Side-chain changes at the interface of a minibinder and a VOC family virulence protein

The starting design is a 70-residue minibinder that rests two helices and a loop against its target, a VOC family virulence protein from Sutterellaceae.

The target sequence, possibly one domain of the protein: MDKLFSLQSLDHFVLTTAQPNEMEAFYSKLGFEVRKDGARYEILAPAFKINLHIKGHELEPKAVLAEPGTGDFCIEISTDKSLQKIEEELRIQGLNVVSCPVERHGRRGTMTSIYLRDPDKNLVELALYPRSSNKR

The starting binder: SEEEREREQSAAGSKYLLNRILNGDADATPEKMDNYIANVRRGYKDAPEATIQELISLAEAVKRKLEAQQ

The predicted pose of the binder on its target:
Amino acid sequence: MDKLFSLQSLDHFVLTTAQPNEMEAFYSKLGFEVRKDGARYEILAPAFKINLHIKGHELEPKAVLAEPGTGDFCIEISTDKSLQKIEEELRIQGLNVVSCPVERHGRRGTMTSIYLRDPDKNLVELALYPRSSNKR
Amino acid sequence: SEEEREREQSAAGSKYLLNRILNGDADATPEKMDNYIANVRRGYKDAPEATIQELISLAEAVKRKLEAQQ
């Protein structure tokens, strides 16, 4: 069967917020670069972004339930630190870490995750995959 | 409720970390405790006030111990 196109990667997705400054502070602490573009914030990662829309000022068309707190997503991270050290640093910054460690099945297999709630109570998952090895 | 249980688990994890610092089993500085105290209410805004005050009081005790060790 012929393809109409080839999928590449997630370019961006939208979160809706009533508290953009609190959201900016949270995602900056996670290592995102946050830029304000008019009435919208862009939350930048190396390979994708989050467009943060202010409740009541959304662009149309929008998600049917474009409300604060509807997000549930996972960001893969890489680090030379243990997950325990990452959890400790996130908690010391006053962030709401709701679960760690948690084993999950991700896109590339088993991964270990930290779950947080951002200011809008979106569920934010940071996931580590095992280091690559030739274990066979 | 599930939301209440989640808040209890999150707060318990934070208390566990603060106690580990107090016992010398985890690293911190007085400046990190100041930052924690300044931000914990924001992180736990939907939690009972008693829970938030408990976290702050514990963080203040940790800070005092760290300062005494400098």

None of these binders has been made or assayed, and all structures and binding outcomes are computed.

On the binder's first helix, Glu3, Glu6 and Arg20 form salt bridges with target Lys121, Arg117 and Glu88, respectively. Binder Ser10 hydrogen-bonds to target Arg91, Asn96 and Val97, while Leu17 lies against target Glu88, Arg91 and Ile92. On the second helix, Tyr36 covers target Arg91, Ile92 and Gly94, and Lys32, Asn39 and Arg42 pair with target Glu89, Lys29 and Glu22. In the following loop, Lys45 and Asp46 reach target Gln19 and Lys121.

Each candidate is built from, and compared with, the best design so far, called the template. All changes are made to the binder.

1. In the R20K, Y36N variant, predicted recognition of the target is far poorer than in the template. Binder Lys20 keeps the positive charge but only grazes target Glu88, losing the salt bridge. Binder Asn36 hydrogen-bonds to the backbone of target Arg91 and Ile92, but has no ring to lay against Arg91. The new polar contacts apparently fail to repay these losses, although the cost cannot be divided between the changes.

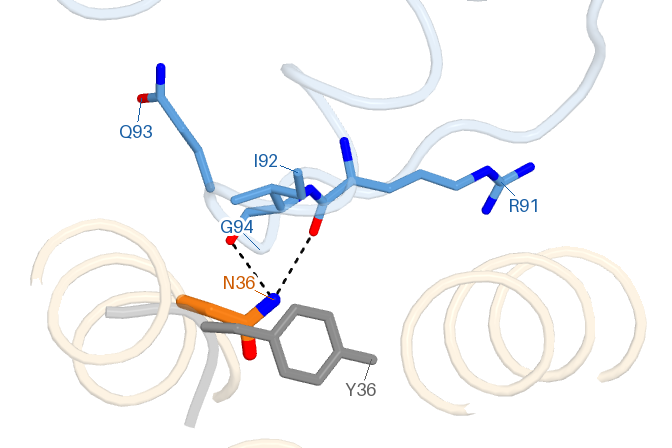
Y36N beside target Arg91, Ile92, Gln93 and Gly94, with the old side chain gray, the new one orange and target residues blue. Throughout, dashed lines are the polar contacts of just the one model drawn; a bond that most other predictions lack is treated as absent in the text.

2. The next candidate carries Y44K and is predicted to underperform the template in binding by a wide margin. Binder Tyr44, on the second helix, only brushes target Arg91, Leu95 and Asn96, yet with lysine there the binder cannot be placed reliably. Such light contacts do not explain the result. The ring may support the binder's own fold, or a positive charge may be unwelcome near target Arg91.

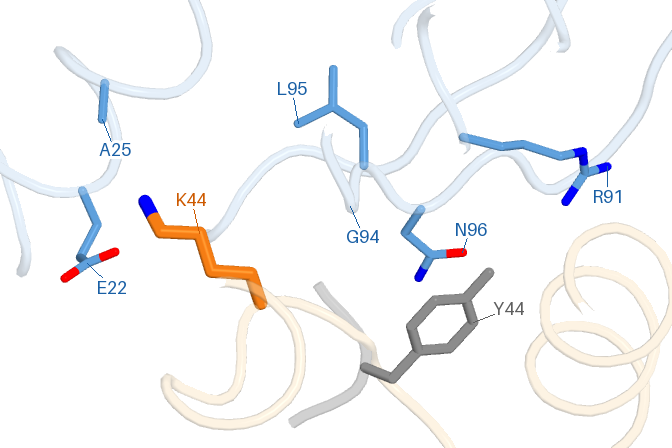
Y44K overlaid on the template's pose, near target Arg91, Leu95 and Asn96.

3. In brief, the predicted verdict on Y36I with Y44H is much worse. The template's Tyr36 spreads over target Arg91, Ile92 and Gly94, with its Tyr44 at the fringe of that patch, whereas the candidate has no dependable binding arrangement. Branched isoleucine may be a poor substitute for a flat ring, but the smaller, more polar histidine could equally be responsible.

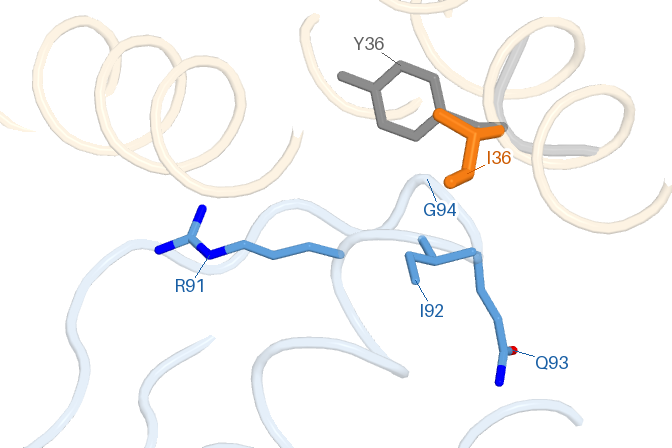
Y36I superimposed on the template's pose, with target Arg91, Ile92, Gln93 and Gly94.

4. The change N35T is made to the second helix, and the computed outcome for binding is an improvement. Where binder Asn35 skims target Ile92 and Gln93, threonine settles against Gln93. Neighbouring binder Tyr36 gains a backbone-to-backbone hydrogen bond with target Ile92, although it leaves target Gly94 and binder Leu17 loses its packing with Ile92. Threonine's methyl group plausibly helps seat the binder against the end of the target helix. This candidate becomes the template.

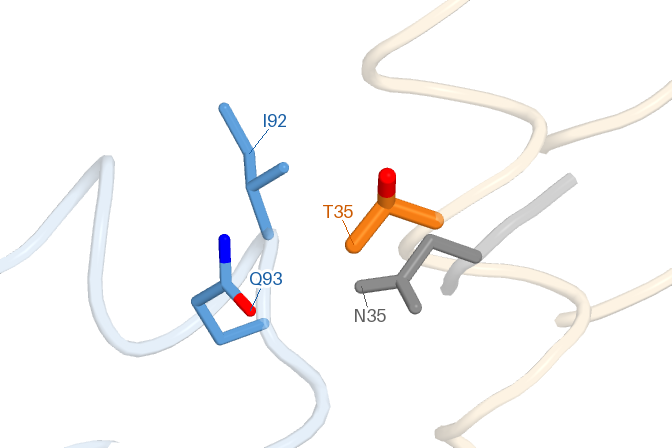
N35T next to target Ile92 and Gln93.

5. Against the template, S14A with A26L is predicted to leave a much poorer binder. Binder position 14 has only glancing contact with target Arg91 as either serine or alanine. In the binder's loop, Leu26 rests on target Glu88, which Ala26 scarcely reaches, while the backbone bond between binder Tyr36 and target Ile92 disappears. A hydrophobic group beside a carboxylate may be a poor exchange for that bond, though removing the serine hydroxyl could also matter.

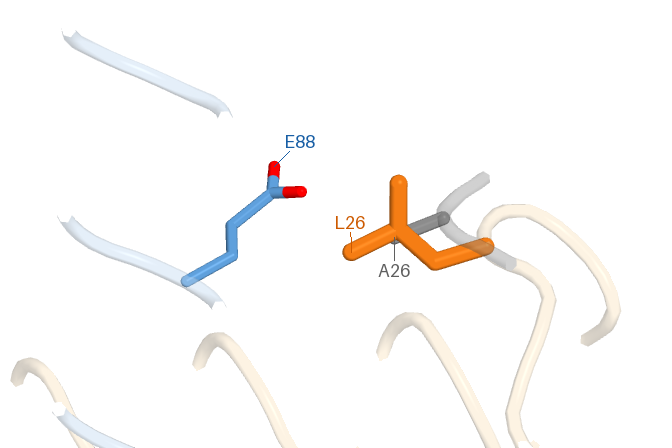
A26L beside target Glu88.

6. As a variant of the template, R20Y with N39T is expected to be a far weaker binder. In the template, Arg20 pairs with target Glu88 and Asn39 hydrogen-bonds to target Lys29; the candidate finds no convincing placement. Tyrosine cannot supply the positive charge and threonine has less reach than asparagine, so either change may remove a useful polar link.

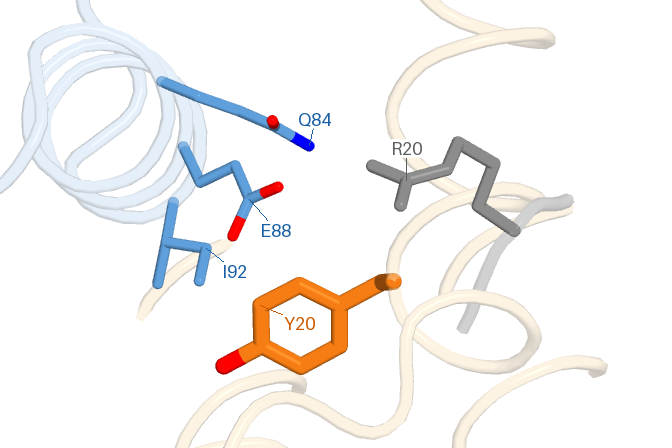
R20Y laid over the template's pose, with target Gln84, Glu88 and Ile92.

7. With N19Q and R42Q, modelled recognition of the target improves over the template. Binder position 19 has no lasting target contact before or after. Binder Arg42 gives up its packing and salt bridge with target Glu22, and Gln42 merely skirts target Gln19, Glu22 and Pro119. No new contact explains the gain. Arg42 lies near target Lys29 in the starting design, so relief of charge repulsion is one possibility. Both changes are carried forward.

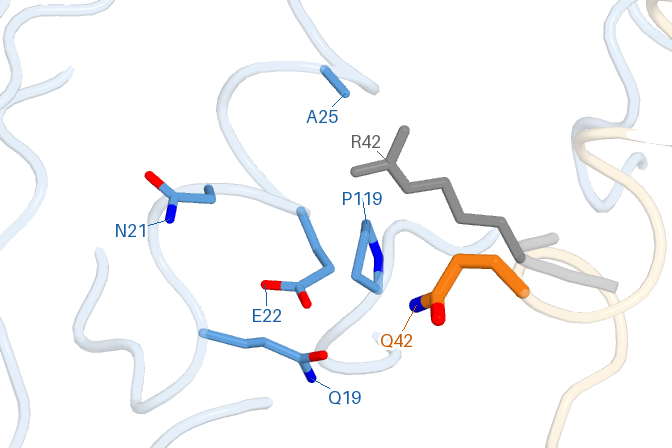
R42Q among target Gln19, Glu22 and Pro119.

8. A candidate carrying R7Y and Y36F outperforms the template in predicted binding. Binder Tyr7 lightly meets target Asn96 and Lys121, where Arg7 has no stable contact. Binder Phe36 retains tyrosine's packing on target Arg91 and Ile92 and its backbone bond, suggesting that the hydroxyl is dispensable. Binder Asn39 loses its bond to target Lys29, but the first helix engages more fully: Gln9 bonds to the backbone of target Val98, Ser14 bonds to target Arg91, and Leu17 regains target Ile92. The pair enters the template, with the credit undivided.

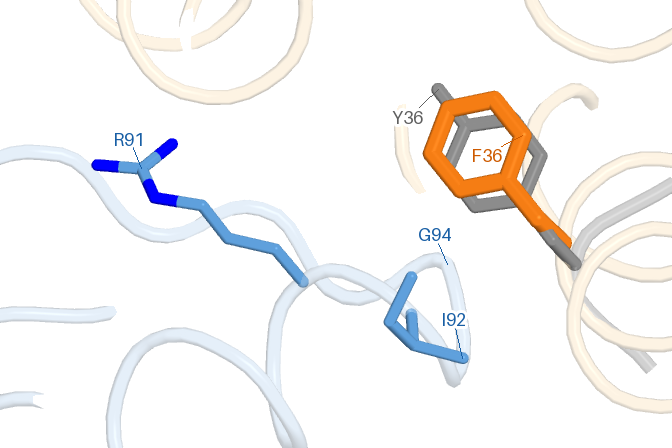
Y36F against target Arg91, Ile92 and Gly94.

9. Summed up in a word, the predicted effect of F36L is neutral. Binder Leu36 loses the ring's packing on target Arg91 but keeps both the packing and the backbone bond with target Ile92. Nonpolar cover of Ile92 therefore seems to matter more than aromatic character. The template retains Phe36.

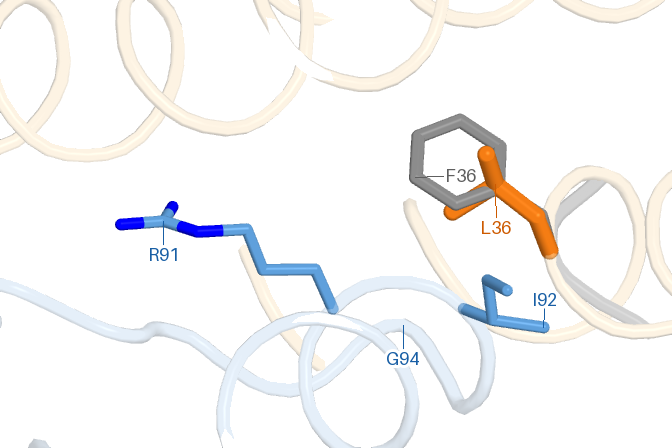
F36L with target Arg91, Ile92 and Gly94.

10. The changes L17K and T35I are made together, and the predicted outcome for binding is a steep decline. The template's Leu17 nestles against target Glu88, Arg91 and Ile92, while its Thr35 now only brushes target Ile92 and Gln93. The candidate's position on the target is uncertain. Lysine would put a charge against nonpolar Ile92 and close to positive Arg91, a likely penalty, although the effect of isoleucine is not separated from it.

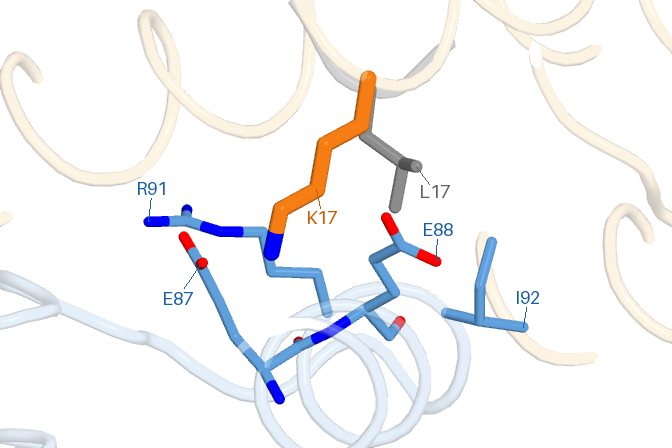
L17K overlaid on the template's pose, with target Glu87, Glu88, Arg91 and Ile92.

11. Relative to the template, S10K with D46N is predicted to give a far poorer binder. Binder Ser10 bonds through its own backbone to target Arg91, and also to target Asn96 and the Val97 backbone. Lys10 instead leans on Asn96 and bonds to the backbone of target Gly94. Neutral binder Asn46 loses the salt bridge to target Lys121. The binder shifts, parting its Glu3 from Lys121 and loosening its Glu6 from target Val98 and Arg117. Both the added bulk and the lost negative charge may contribute.

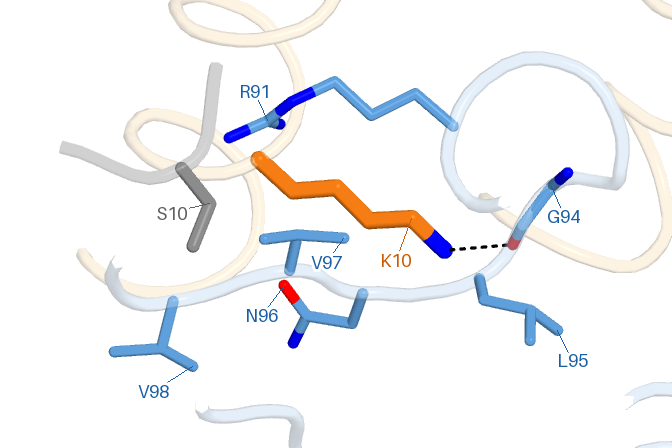
S10K beside target Arg91, Gly94, Asn96 and Val97.

12. The variant with F36M and N39Q is computed to bind much more weakly than the template. In the template, Phe36 covers target Arg91 and Ile92, and Asn39 now bonds to the backbone of target Gln93. No trustworthy complex emerges for the candidate. Both replacements broadly preserve polarity but add flexibility, so side-chain shape may matter at one or both sites.

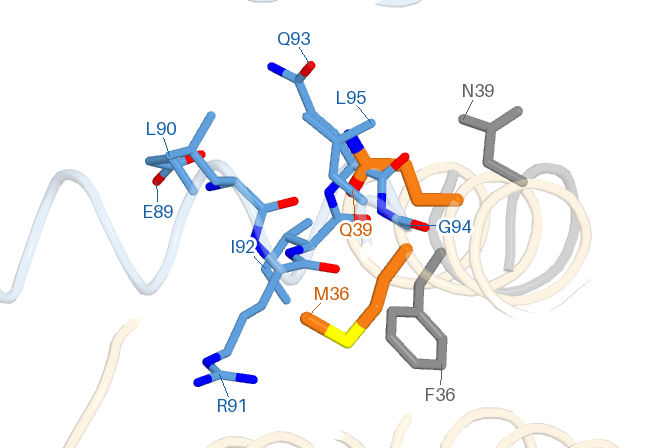
N39Q and F36M superimposed on the template's pose, along target Arg91, Ile92, Gln93 and Gly94.

13. In the E6M, S14Q variant, predicted recognition falls far below that of the template. Binder Met6 still touches target Arg117 but lacks glutamate's salt bridge and its packing on target Val98. Binder Gln14 presses on target Arg91 and bonds to its backbone, replacing serine's bond. Binder Tyr7, Phe36 and Asn39 gain contacts, but Gln9, Leu17 and Phe36 lose those with target Val98, Ile92 and Arg91, respectively. The missing charge pair and crowding near Arg91 are both plausible causes.

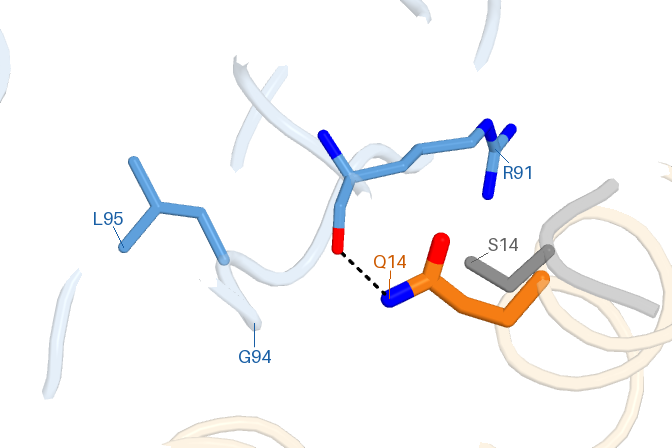
S14Q near target Arg91, Gly94 and Leu95.

14. The binder carrying S10A and F36Y is predicted to underperform the template. Binder Ala10 keeps the backbone bond to target Arg91 but, lacking a hydroxyl, loses the bonds to target Asn96 and Val97. Binder Tyr36 adds packing on target Gly94 and loses the backbone bond to target Ile92, while binder Ser14 releases Arg91. The thinner hydrogen-bond network probably accounts for the decline, though neither change is isolated.

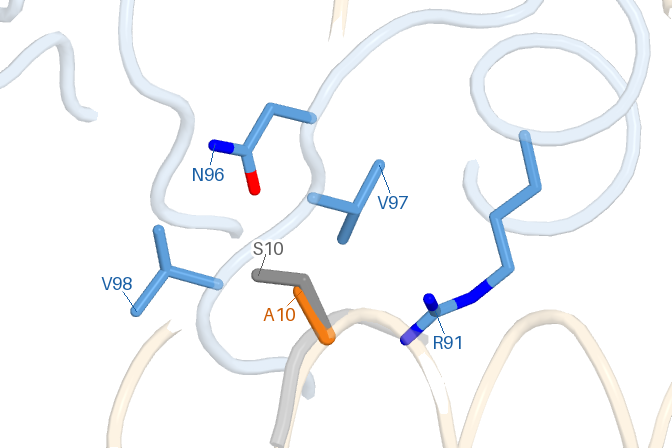
S10A facing target Arg91, Asn96, Val97 and Val98.

15. For Q42K, the prediction is essentially neutral. Binder Gln42 is marginally in touch with target Gln19, Glu22 and Pro119, and Lys42 makes no persistent contact. Binder Asn39 also loses its bond to the backbone of target Gln93, at no evident cost. Position 42 appears peripheral, and its tolerance of lysine argues against charge relief alone explaining candidate 7. The template keeps Gln42.

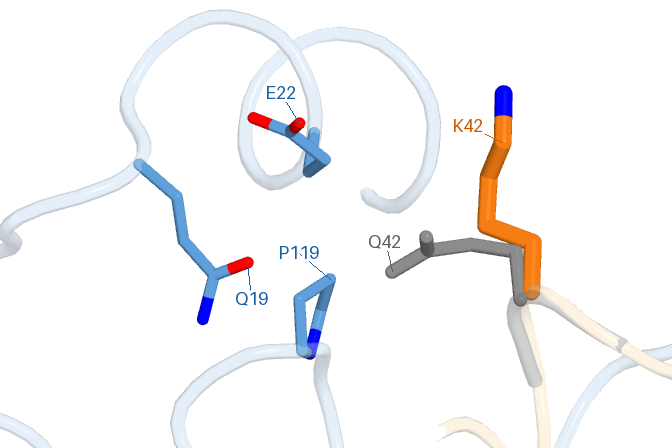
Q42K with target Gln19, Glu22 and Pro119.

16. The changes R20M and F36N are introduced, and the expected outcome for binding is a large decline. The template's Arg20 pairs with target Glu88 and its Phe36 covers target Arg91 and Ile92, whereas the candidate adopts no well-defined position. Methionine removes the charge and asparagine much of the nonpolar surface. As in candidate 1, these sites change together, so their separate importance remains an inference.

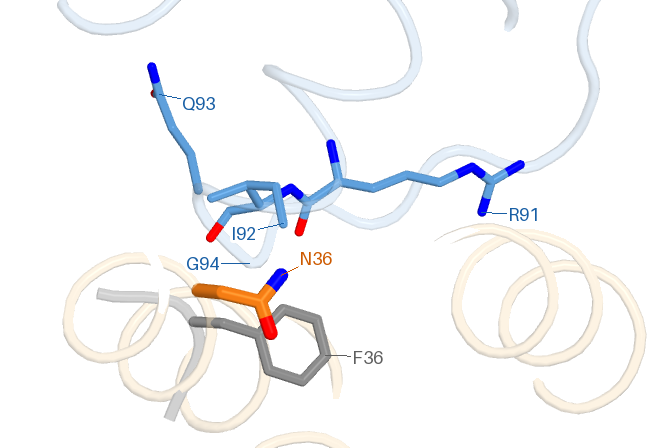
F36N laid over the template's pose, with target Arg91, Ile92, Gln93 and Gly94.

The best design overall is candidate 8, which carries R7Y, N19Q, N35T, Y36F and R42Q. It is predicted to bind far better than the starting design, and its interface is modelled with confidence.

Its sequence: SEEEREYEQSAAGSKYLLQRILNGDADATPEKMDTFIANVRQGYKDAPEATIQELISLAEAVKRKLEAQQ

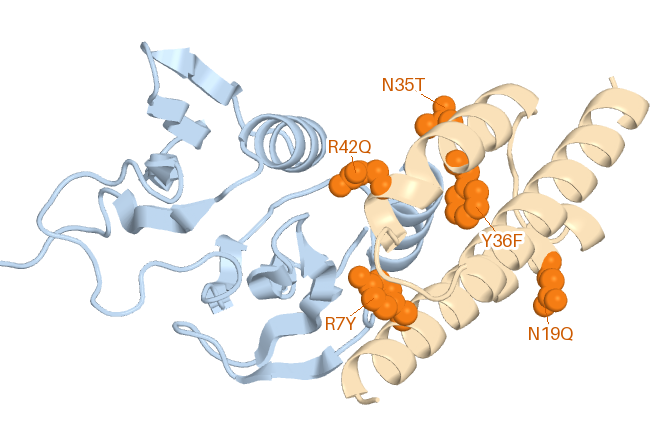
The whole final complex, with the target pale blue, the binder pale orange and side chains that differ from the start as orange spheres.

The predictions favour a binder that covers target Arg91 and Ile92 with nonpolar side chains: leucine at position 17 and phenylalanine or leucine at 36, assisted by threonine at 35. Beside this patch they favour small hydrogen-bonding residues, with binder Ser10 addressing target Asn96 and Val97, and Ser14 addressing Arg91. Complementary charges surround the centre: binder Glu6 with target Arg117, Arg20 with target Glu88, and Asp46 with target Lys121. The salt bridges of binder Glu3 and Lys32 are also present in the final design, though those residues are never varied. Position 42 accepts glutamine or lysine.

The clearest change to avoid is lysine in place of binder Tyr44, however light that tyrosine's contacts appear. On the less direct evidence of paired changes, the predictions also disfavour charge at position 17, asparagine at 36, longer side chains at 10 and 14, and loss of the salt bridges at 6, 20 and 46.